Designing a minibinder against Francisella molybdenum cofactor guanylyltransferase

The surface this binder covers on Francisella molybdenum cofactor guanylyltransferase consists of the end of a helix, the loop that follows it, and a neighbouring strand with its flanking residues. It mixes nonpolar side chains, charged groups and exposed backbone. Every structure here is computed, and every verdict comes from a prediction about the interface rather than from a measured affinity.

The target sequence is: MSISTKKYAGIILAGGLSSRMGKDKSYLNINGKTFLQKSYETLHSVLGDHVYISGHYQGYKCLSDKYPKSGPASAILGISDYLLEDGYKKVVIIPVDMPYIEKSTILKGFERLAKFEAKAVIFDSYFLPCWLDIRNLNKAATTIQSPQNISIKKLLFDNMDCISIQSENIYAKNFININTPNDFNMLNGDKSK

The starting binder, 63 residues long, is: SEKHEEVMAHIRKVANRAVREGMTLEQVQAENAAFTIEQGYKPGSADFNEYMDLITDLFELMR

Predicted complex (target, then binder):
């Protein structure tokens, strides 16, 4: 039986820790598209309308972050109830500052999660993007005493028994954080050929 | 099934331990085979072979 993505969701983490310097990376621009637009388009190409933003961004479906300004793990925990209540079984979480994540990488993470029936999957030591089983995420959320004070590494490995898959045959650009226009120009200047 | 879930959990657990402890593929396969038999799967059966393929695949992917 082929795997159906109708029970899969995608979450873009935007506005949280990325605003530490007072800047929202969601609005940074590459080739006429904001990071948020580019991230949404990639997830939409896999998941259709089952894509949500953690935070508040006009024009997008958003999920309220119960633990604002508390880091990516807390954001993931803060939205887990909404995902379970809506009937989703699996989720991919991507940070908005990785605009070069490819749809093939999104699909591969879901395939690995399903194949090994895992609670959580990442590639290499990149704690984001991560692929999570929503039922197990919700179970973990009920046992975590300080959800506003947990690291993403602790959530993934201590609570979700994460498996870390080598990123062999995945281009390195998928996992690059872009923080300034100069980061973008350095990467794309060499690939203009 | 409950047996299937127990074997899959063990596959993931052994693979993670293999990374932490530097286990060889042979060690991982031996432990997976023993646990799978303990759960009632017959050596050489389709299900047993699939579990052995899964632990092998996961070991290769996590190296």
């Amino acid at each position: 039986m082929s795997i159906s993505t109708k029970k899969y969701a995608g979450i873009i983490l935007a506005g949280g820790l990325s605003s530490r310097m007072g800047k929202d990376k969601s609005y940074l621009n590459i080739n006429g598209k904001t990071f948020l637009q580019k991230s949404y388009e990639t997830l939409h190409s896999v998941l259709g309308d089952h894509v949500y933003i953690s935070g508040h961004y006009q024009g997008y479906k958003c999920l309220s972050d119960k633990y604002p300004k508390s880091g990516p793990a807390s954001a993931i925990l803060g939205i887990s109830d909404y995902l379970l209540e809506d009937g989703y079984k699996k989720v991919v979480i991507i940070p908005v500052d990785m605009p070069y994540i490819e749809k093939s990488t999104i699909l591969k993470g879901f395939e690995r999660l399903a194949k090994f029936e895992a609670k959580a999957v990442i590639f290499d030591s990149y704690f984001l993007p991560c692929w999570l089983d929503i039922r197990n995420l919700n179970k973990a959320a009920t046992t975590i005493q300080s959800p506003q004070n947990i690291s993403i590494k602790k959530l993934l490995f201590d609570n979700m028994d994460c498996i870390s898959i080598q990123s062999e045959n995945i281009y390195a650009k998928n996992f690059i954080n872009i923080n300034t226009p100069n980061d973008f120009n350095m990467l794309n200047g060499d690939k203009s050929k | 099934s409950e047996k299937h879930e127990e074997v899959m959990a063990h596959i993931r657990k052994v693979a993670n331990r293999a990374v932490r402890e530097g286990m060889t593929l042979e060690q991982v396969q031996a432990e997976n085979a023993a646990f799978t038999i303990e759960q009632g799967y017959k050596p050489g059966s389709a299900d047993f072979n699939e579990y052995m393929d899964l632990i092998t695949d996961l070991f290769e992917l996590m190296r």

The binder meets this surface with its first and third helices. From the first, H4, M8, R12 and N16 reach the target's F116, E117, A118 and C162. From the third, L54, D57, L58, L61 and M62 reach the target's R112, K115, F116, I163, I165 and Q166. Each round makes one mutation in the incumbent, the best design so far, and is judged against it.

Up, down or flat: what does E to V at position 60 do to binding?

Prediction: Flat. The binder's E60, on the third helix, only grazes the target's Q166, and valine does the same. Trading a negative charge for a small nonpolar group seems to matter little at this fringe of the interface. The incumbent keeps E60.

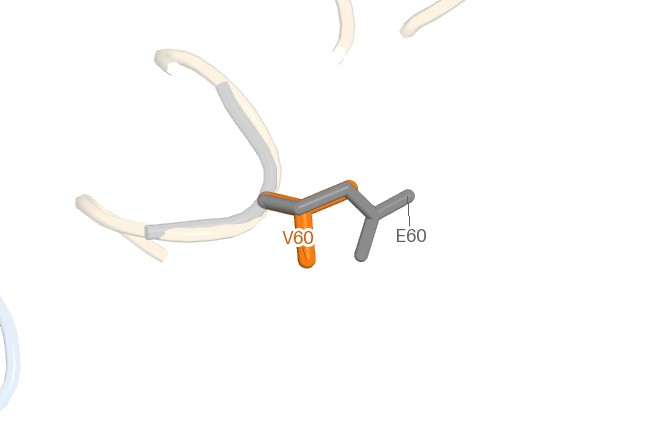
E to V at binder position 60, with the old side chain in gray and the new one in orange; target residues, blue in these close-ups, are too distant to appear here. Throughout, dashed lines are the polar contacts of just the one model drawn; the text goes by what most predictions agree on, which may be fewer bonds.

True or false: E to A at position 38 strengthens binding.

Prediction: False; binding is essentially unchanged. Position 38 lies on the binder's second helix, where neither glutamate nor alanine makes lasting contact with the target. The mutation is not kept.

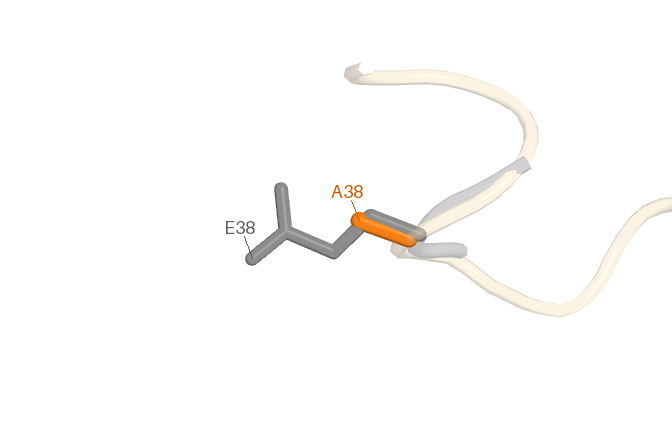
E to A at binder position 38, with no target residue near enough to draw.

Would R to S at position 63 make binding weaker or stronger?

Prediction: Stronger, most likely. The binder's last residue hydrogen bonds to the target's Q166 through its backbone, whether it is arginine or serine, so the contacts do not explain the gain. Shedding a long, positively charged side chain may suit a site that already carries R112 and K115, but that is conjecture. The S63 variant becomes the incumbent.

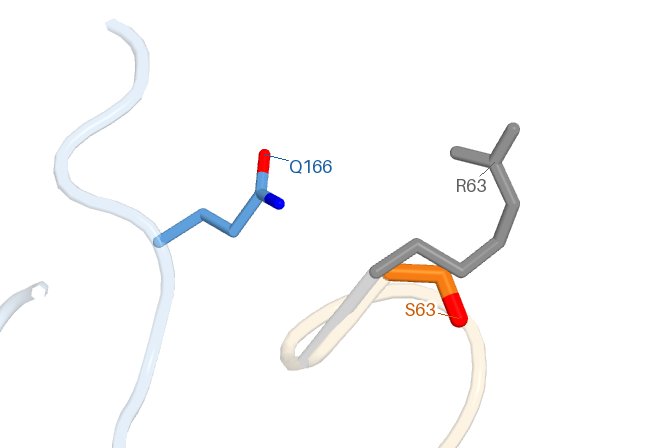
R to S at binder position 63, shown with the target's Q166.

With M to K at position 8, does the binder gain or lose affinity?

Prediction: It loses a great deal. M8, on the first helix, rests against the target's F116 and E117, whereas the lysine variant has no reliably modelled binding position. Lysine might seem a good partner for E117, but it probably brings a charge to a spot where the ring of F116 needs nonpolar cover. M8 stays.

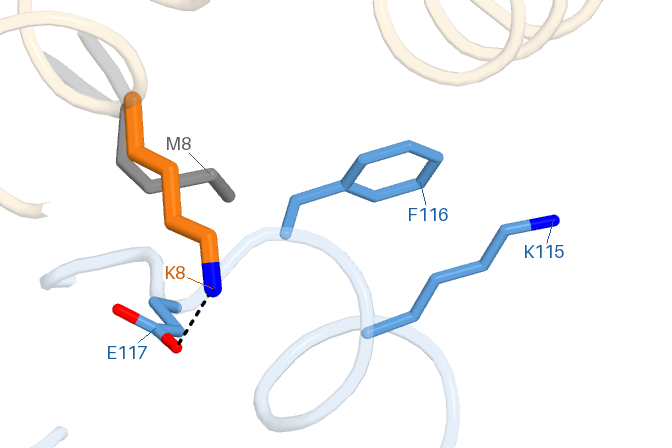
M to K at binder position 8, shown with the target's K115, F116 and E117.

Is the variant with H to Q at position 4 a better binder than the incumbent?

Prediction: No, it is a much poorer one. The binder's H4, early in the first helix, both hydrogen bonds to the target's E117 and lies against it. Glutamine holds no lasting contact, and the binder shifts on the target. Although glutamine can also donate hydrogen bonds, its flexible amide apparently cannot reproduce the fit of the histidine ring. H4 stays.

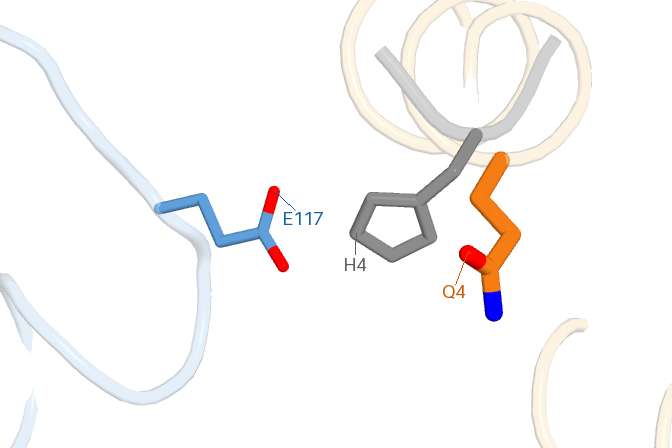
H to Q at binder position 4, shown with the target's E117.

If L to Y at position 58 were made, would binding suffer?

Prediction: Yes, severely. L58, on the binder's third helix, presses against the target's F116, and with tyrosine there the complex cannot be modelled with confidence. A large, rigid ring tipped with a hydroxyl may not fit the space that leucine fills. The incumbent keeps L58.

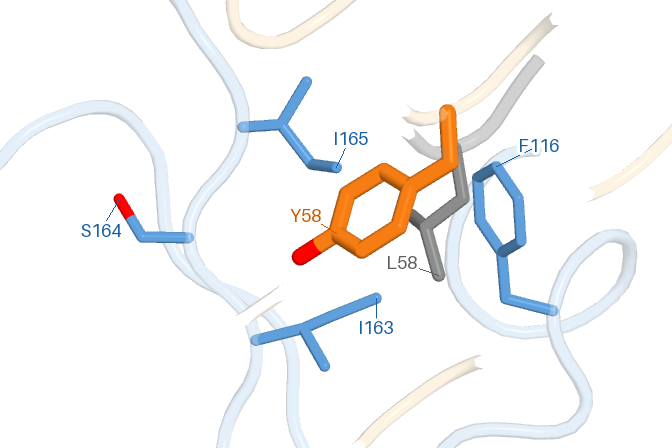
L to Y at binder position 58, shown with the target's F116, I163, S164 and I165.

Does M to N at position 62 send binding up, down or leave it flat?

Prediction: Down, and sharply. M62, at the end of the third helix, lies against I163 on the target's strand. Asparagine gives up that contact and makes a backbone hydrogen bond to the target's Q166. Next door, the binder's S63 gains hydrogen bonds to the target's S164, including a backbone-to-backbone one, and settles against Q166. These additions evidently do not make up for the lost nonpolar packing, and M62 is retained.

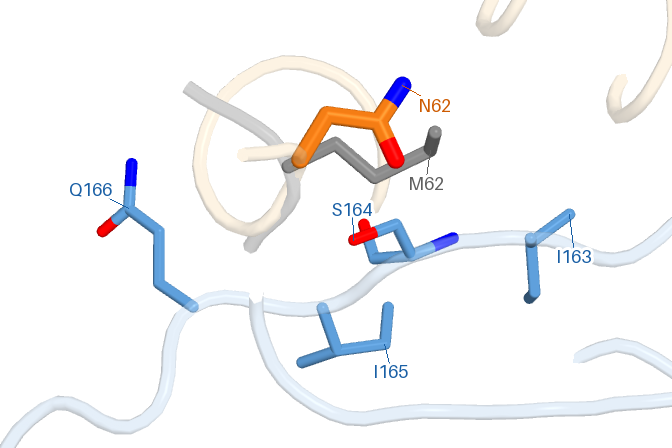
M to N at binder position 62, shown with the target's I163, S164, I165 and Q166.

True or false: M to Q at position 62 strengthens binding.

Prediction: False; binding gets weaker. Glutamine hydrogen bonds to the backbone of the target's S164, but methionine's contact with I163 again disappears. The penalty is smaller than with asparagine, perhaps because glutamine is closer to methionine in length. Both results suggest that this position is better spent covering I163 than making polar contacts, and the incumbent stands.

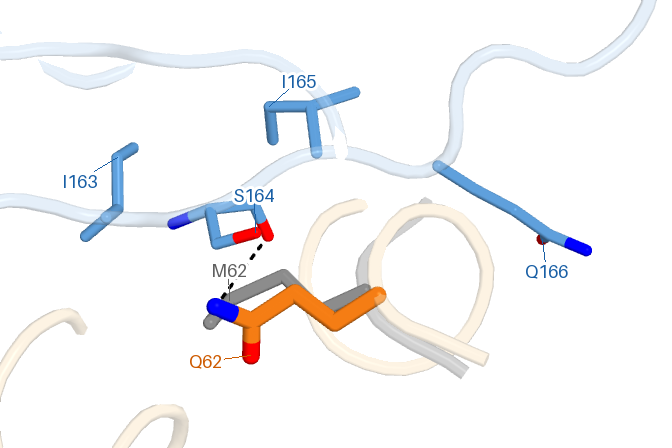
M to Q at binder position 62, shown with the target's I163, S164, I165 and Q166.

Would L to Q at position 58 give weaker or stronger binding than the incumbent?

Prediction: Much weaker, most likely. Leucine's contact with the target's F116 gives way to a complex with no dependable arrangement. Glutamine is far less bulky than tyrosine, so excess size cannot be the only hazard here. An amide is probably costly to strip of water and place against an aromatic ring. L58 remains.

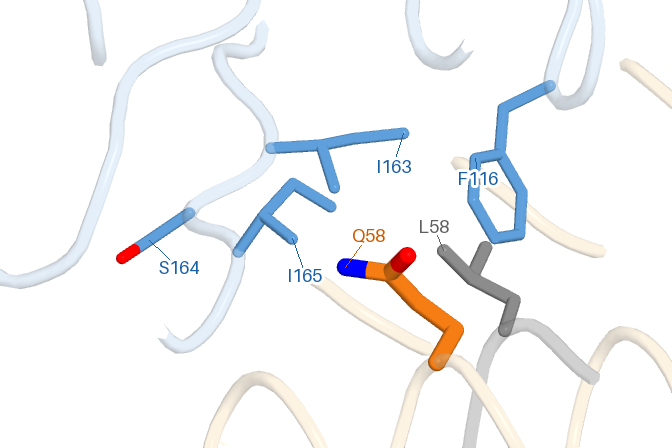
L to Q at binder position 58, shown with the target's F116, I163, S164 and I165.

Does M to N at position 8 gain affinity or lose it?

Prediction: It loses affinity heavily. Where methionine reaches across to the target's F116 and E117, asparagine leaves the binder without a trustworthy placement. It is short, polar and less inclined to form a helix. Since charged lysine and neutral asparagine both fare badly, the likely requirement is methionine's nonpolar reach, and M8 is kept.

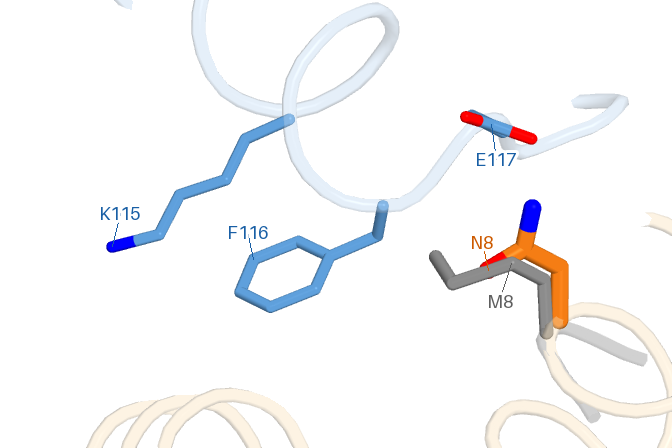
M to N at binder position 8, with the variant laid onto the earlier design's pose beside the target's K115, F116 and E117.

Does L to F at position 54 make a better binder than the incumbent?

Prediction: No, a far poorer one. L54, on the third helix, nestles against the target's K115 and F116, while the phenylalanine variant yields no convincing docked structure. Both side chains are hydrophobic, so the trouble is presumably shape: a broad, flat ring need not fit where a compact, branched leucine does. The mutation is dropped.

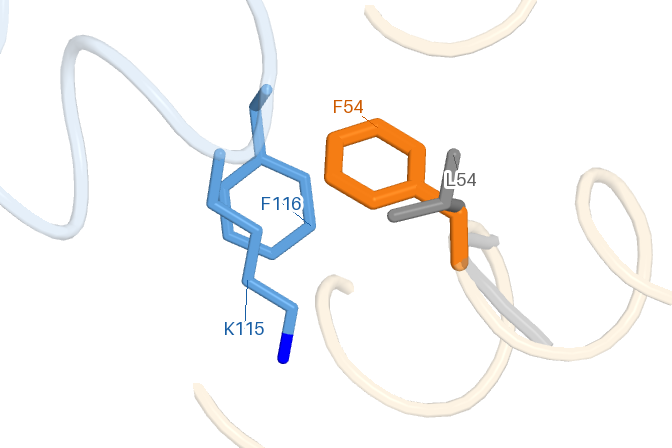
L to F at binder position 54, with the variant laid onto the earlier design's pose beside the target's K115 and F116.

Would binding suffer from L to F at position 58?

Prediction: Yes, badly. Once more, replacing the leucine that touches the target's F116 leaves the binder's placement uncertain. Phenylalanine lacks tyrosine's hydroxyl, so that group alone cannot account for the earlier loss. Together with glutamine, the two aromatics suggest that the position needs both leucine's shape and its nonpolar character. L58 stays.

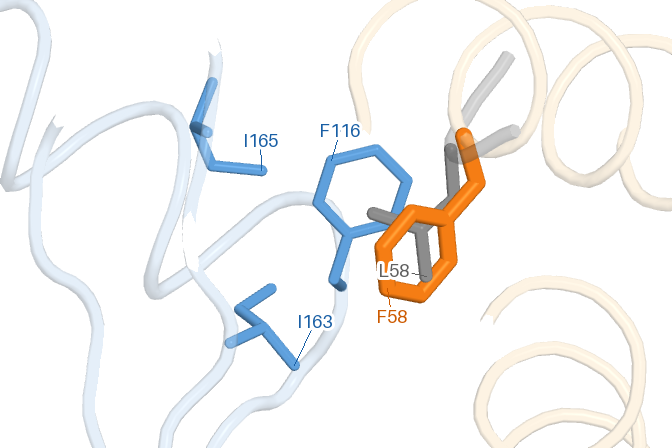
L to F at binder position 58, shown with the target's F116, I163 and I165.

Up, down or flat: how does D to E at position 57 affect binding?

Prediction: Up. In the incumbent, D57 on the third helix forms a salt bridge with the target's K115 and touches F116. Glutamate preserves both and also lies along K115. Its extra methylene plausibly adds packing without giving up the charge pair, and glutamate generally suits a helix better than aspartate does. The variant with E57 and S63 becomes the incumbent.

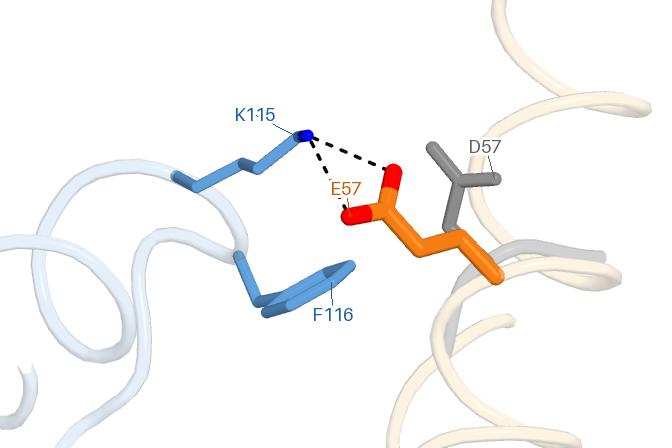
D to E at binder position 57, shown with the target's K115 and F116.

True or false: L to H at position 54 improves binding.

Prediction: False; binding gets much weaker. Leucine sits snugly against the target's K115 and F116, but histidine only skims them. Like phenylalanine, it substitutes a flat ring for a branched chain, and it adds polarity as well. The shared loss points to a preference for a compact aliphatic group, so L54 is kept.

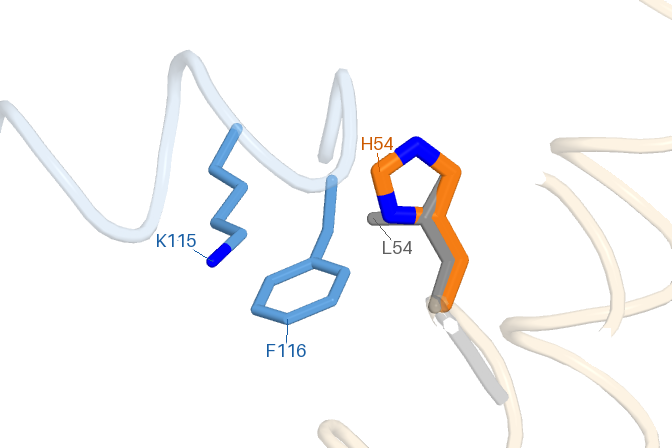
L to H at binder position 54, shown with the target's K115 and F116.

Would I to V at position 37 weaken binding or strengthen it?

Prediction: Probably neither; the two are roughly equal. This residue belongs to the binder's second helix, and neither isoleucine nor the slightly smaller valine stays in touch with the target. As at position 38, a change away from the interface has little effect. The incumbent keeps I37.

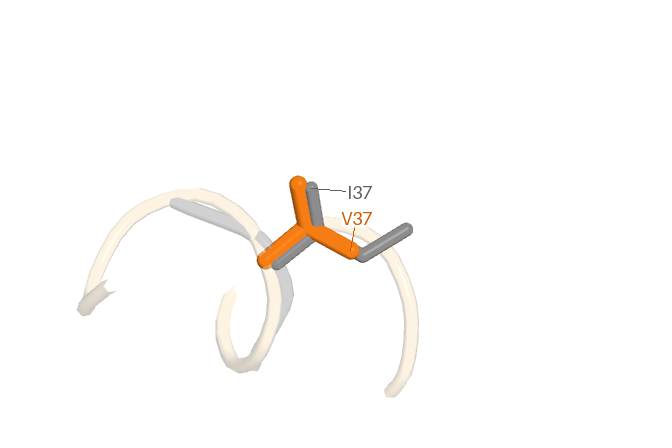
I to V at binder position 37, with no target residue near enough to draw.

Is affinity gained or lost with E to Q at position 57?

Prediction: It is lost. Glutamine still hydrogen bonds to the target's K115, but glutamate's salt bridge and its packing against K115 and F116 are gone. Because the two side chains are nearly the same size, the comparison suggests that the negative charge helps hold this one in place. E57 stays.

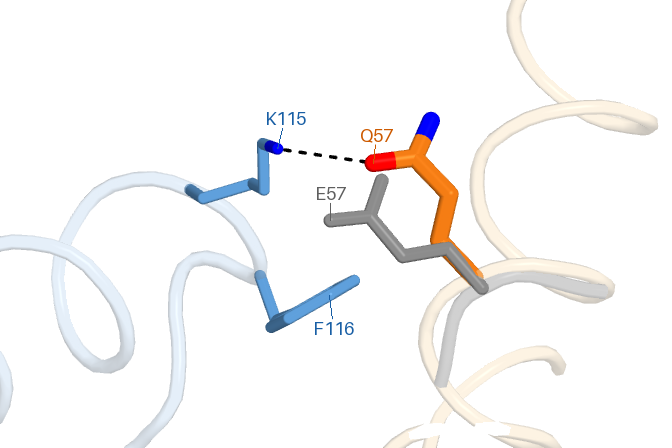
E to Q at binder position 57, shown with the target's K115 and F116.

Is the version with E to K at position 57 a better binder than the incumbent?

Prediction: No, it is a poorer binder. Lysine makes only glancing contact with the target's K115 and F116, and the salt bridge is lost. Placing one positive charge beside another probably pushes the side chain away, which fits the preference for an acid at this position. The incumbent is unchanged.

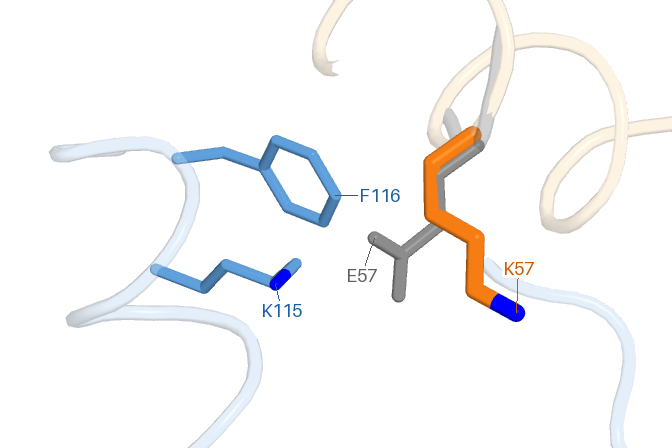
E to K at binder position 57, shown with the target's K115 and F116.

The best design overall carries two mutations, R to S at position 63 and D to E at position 57. It is predicted to bind far better than the starting design, with a confidently modelled interface.

Its sequence is: SEKHEEVMAHIRKVANRAVREGMTLEQVQAENAAFTIEQGYKPGSADFNEYMDLITELFELMS

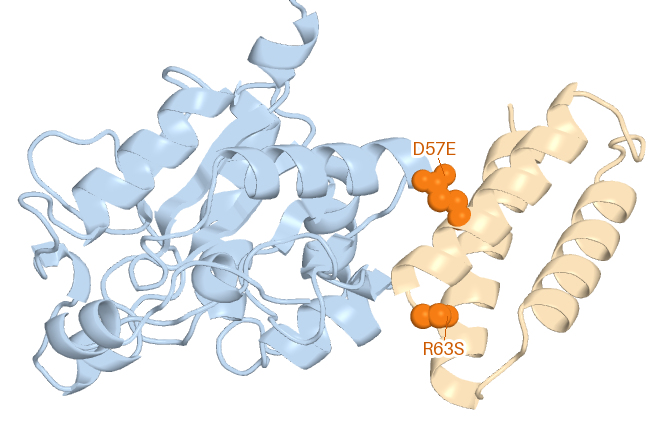
The whole final complex, with the target in pale blue, the binder in pale orange and the side chains that differ from the start as orange spheres.

What does this target want from a binder? The predictions favor closely fitting nonpolar side chains around the target's F116: methionine at binder position 8 and leucine at 54 and 58. They favor methionine at 62 to cover the target's I163, histidine at 4 to engage its E117, and glutamate at 57 to pair with its K115. Serine is preferred to arginine at 63, for reasons the contacts leave open.

The binder's R12 and N16 hydrogen bond to the target's backbone, and its L61 packs against the target's R112, F116 and I165, but these positions go untested. The mutations tried at binder positions 37, 38 and 60 make little predicted difference. The predictions argue against rings at 54 and 58, polar replacements at 8, 58 and 62, glutamine at 4, and removing or reversing the charge at 57. On this surface, new hydrogen bonds appear to be a poor exchange for well-fitted nonpolar contact.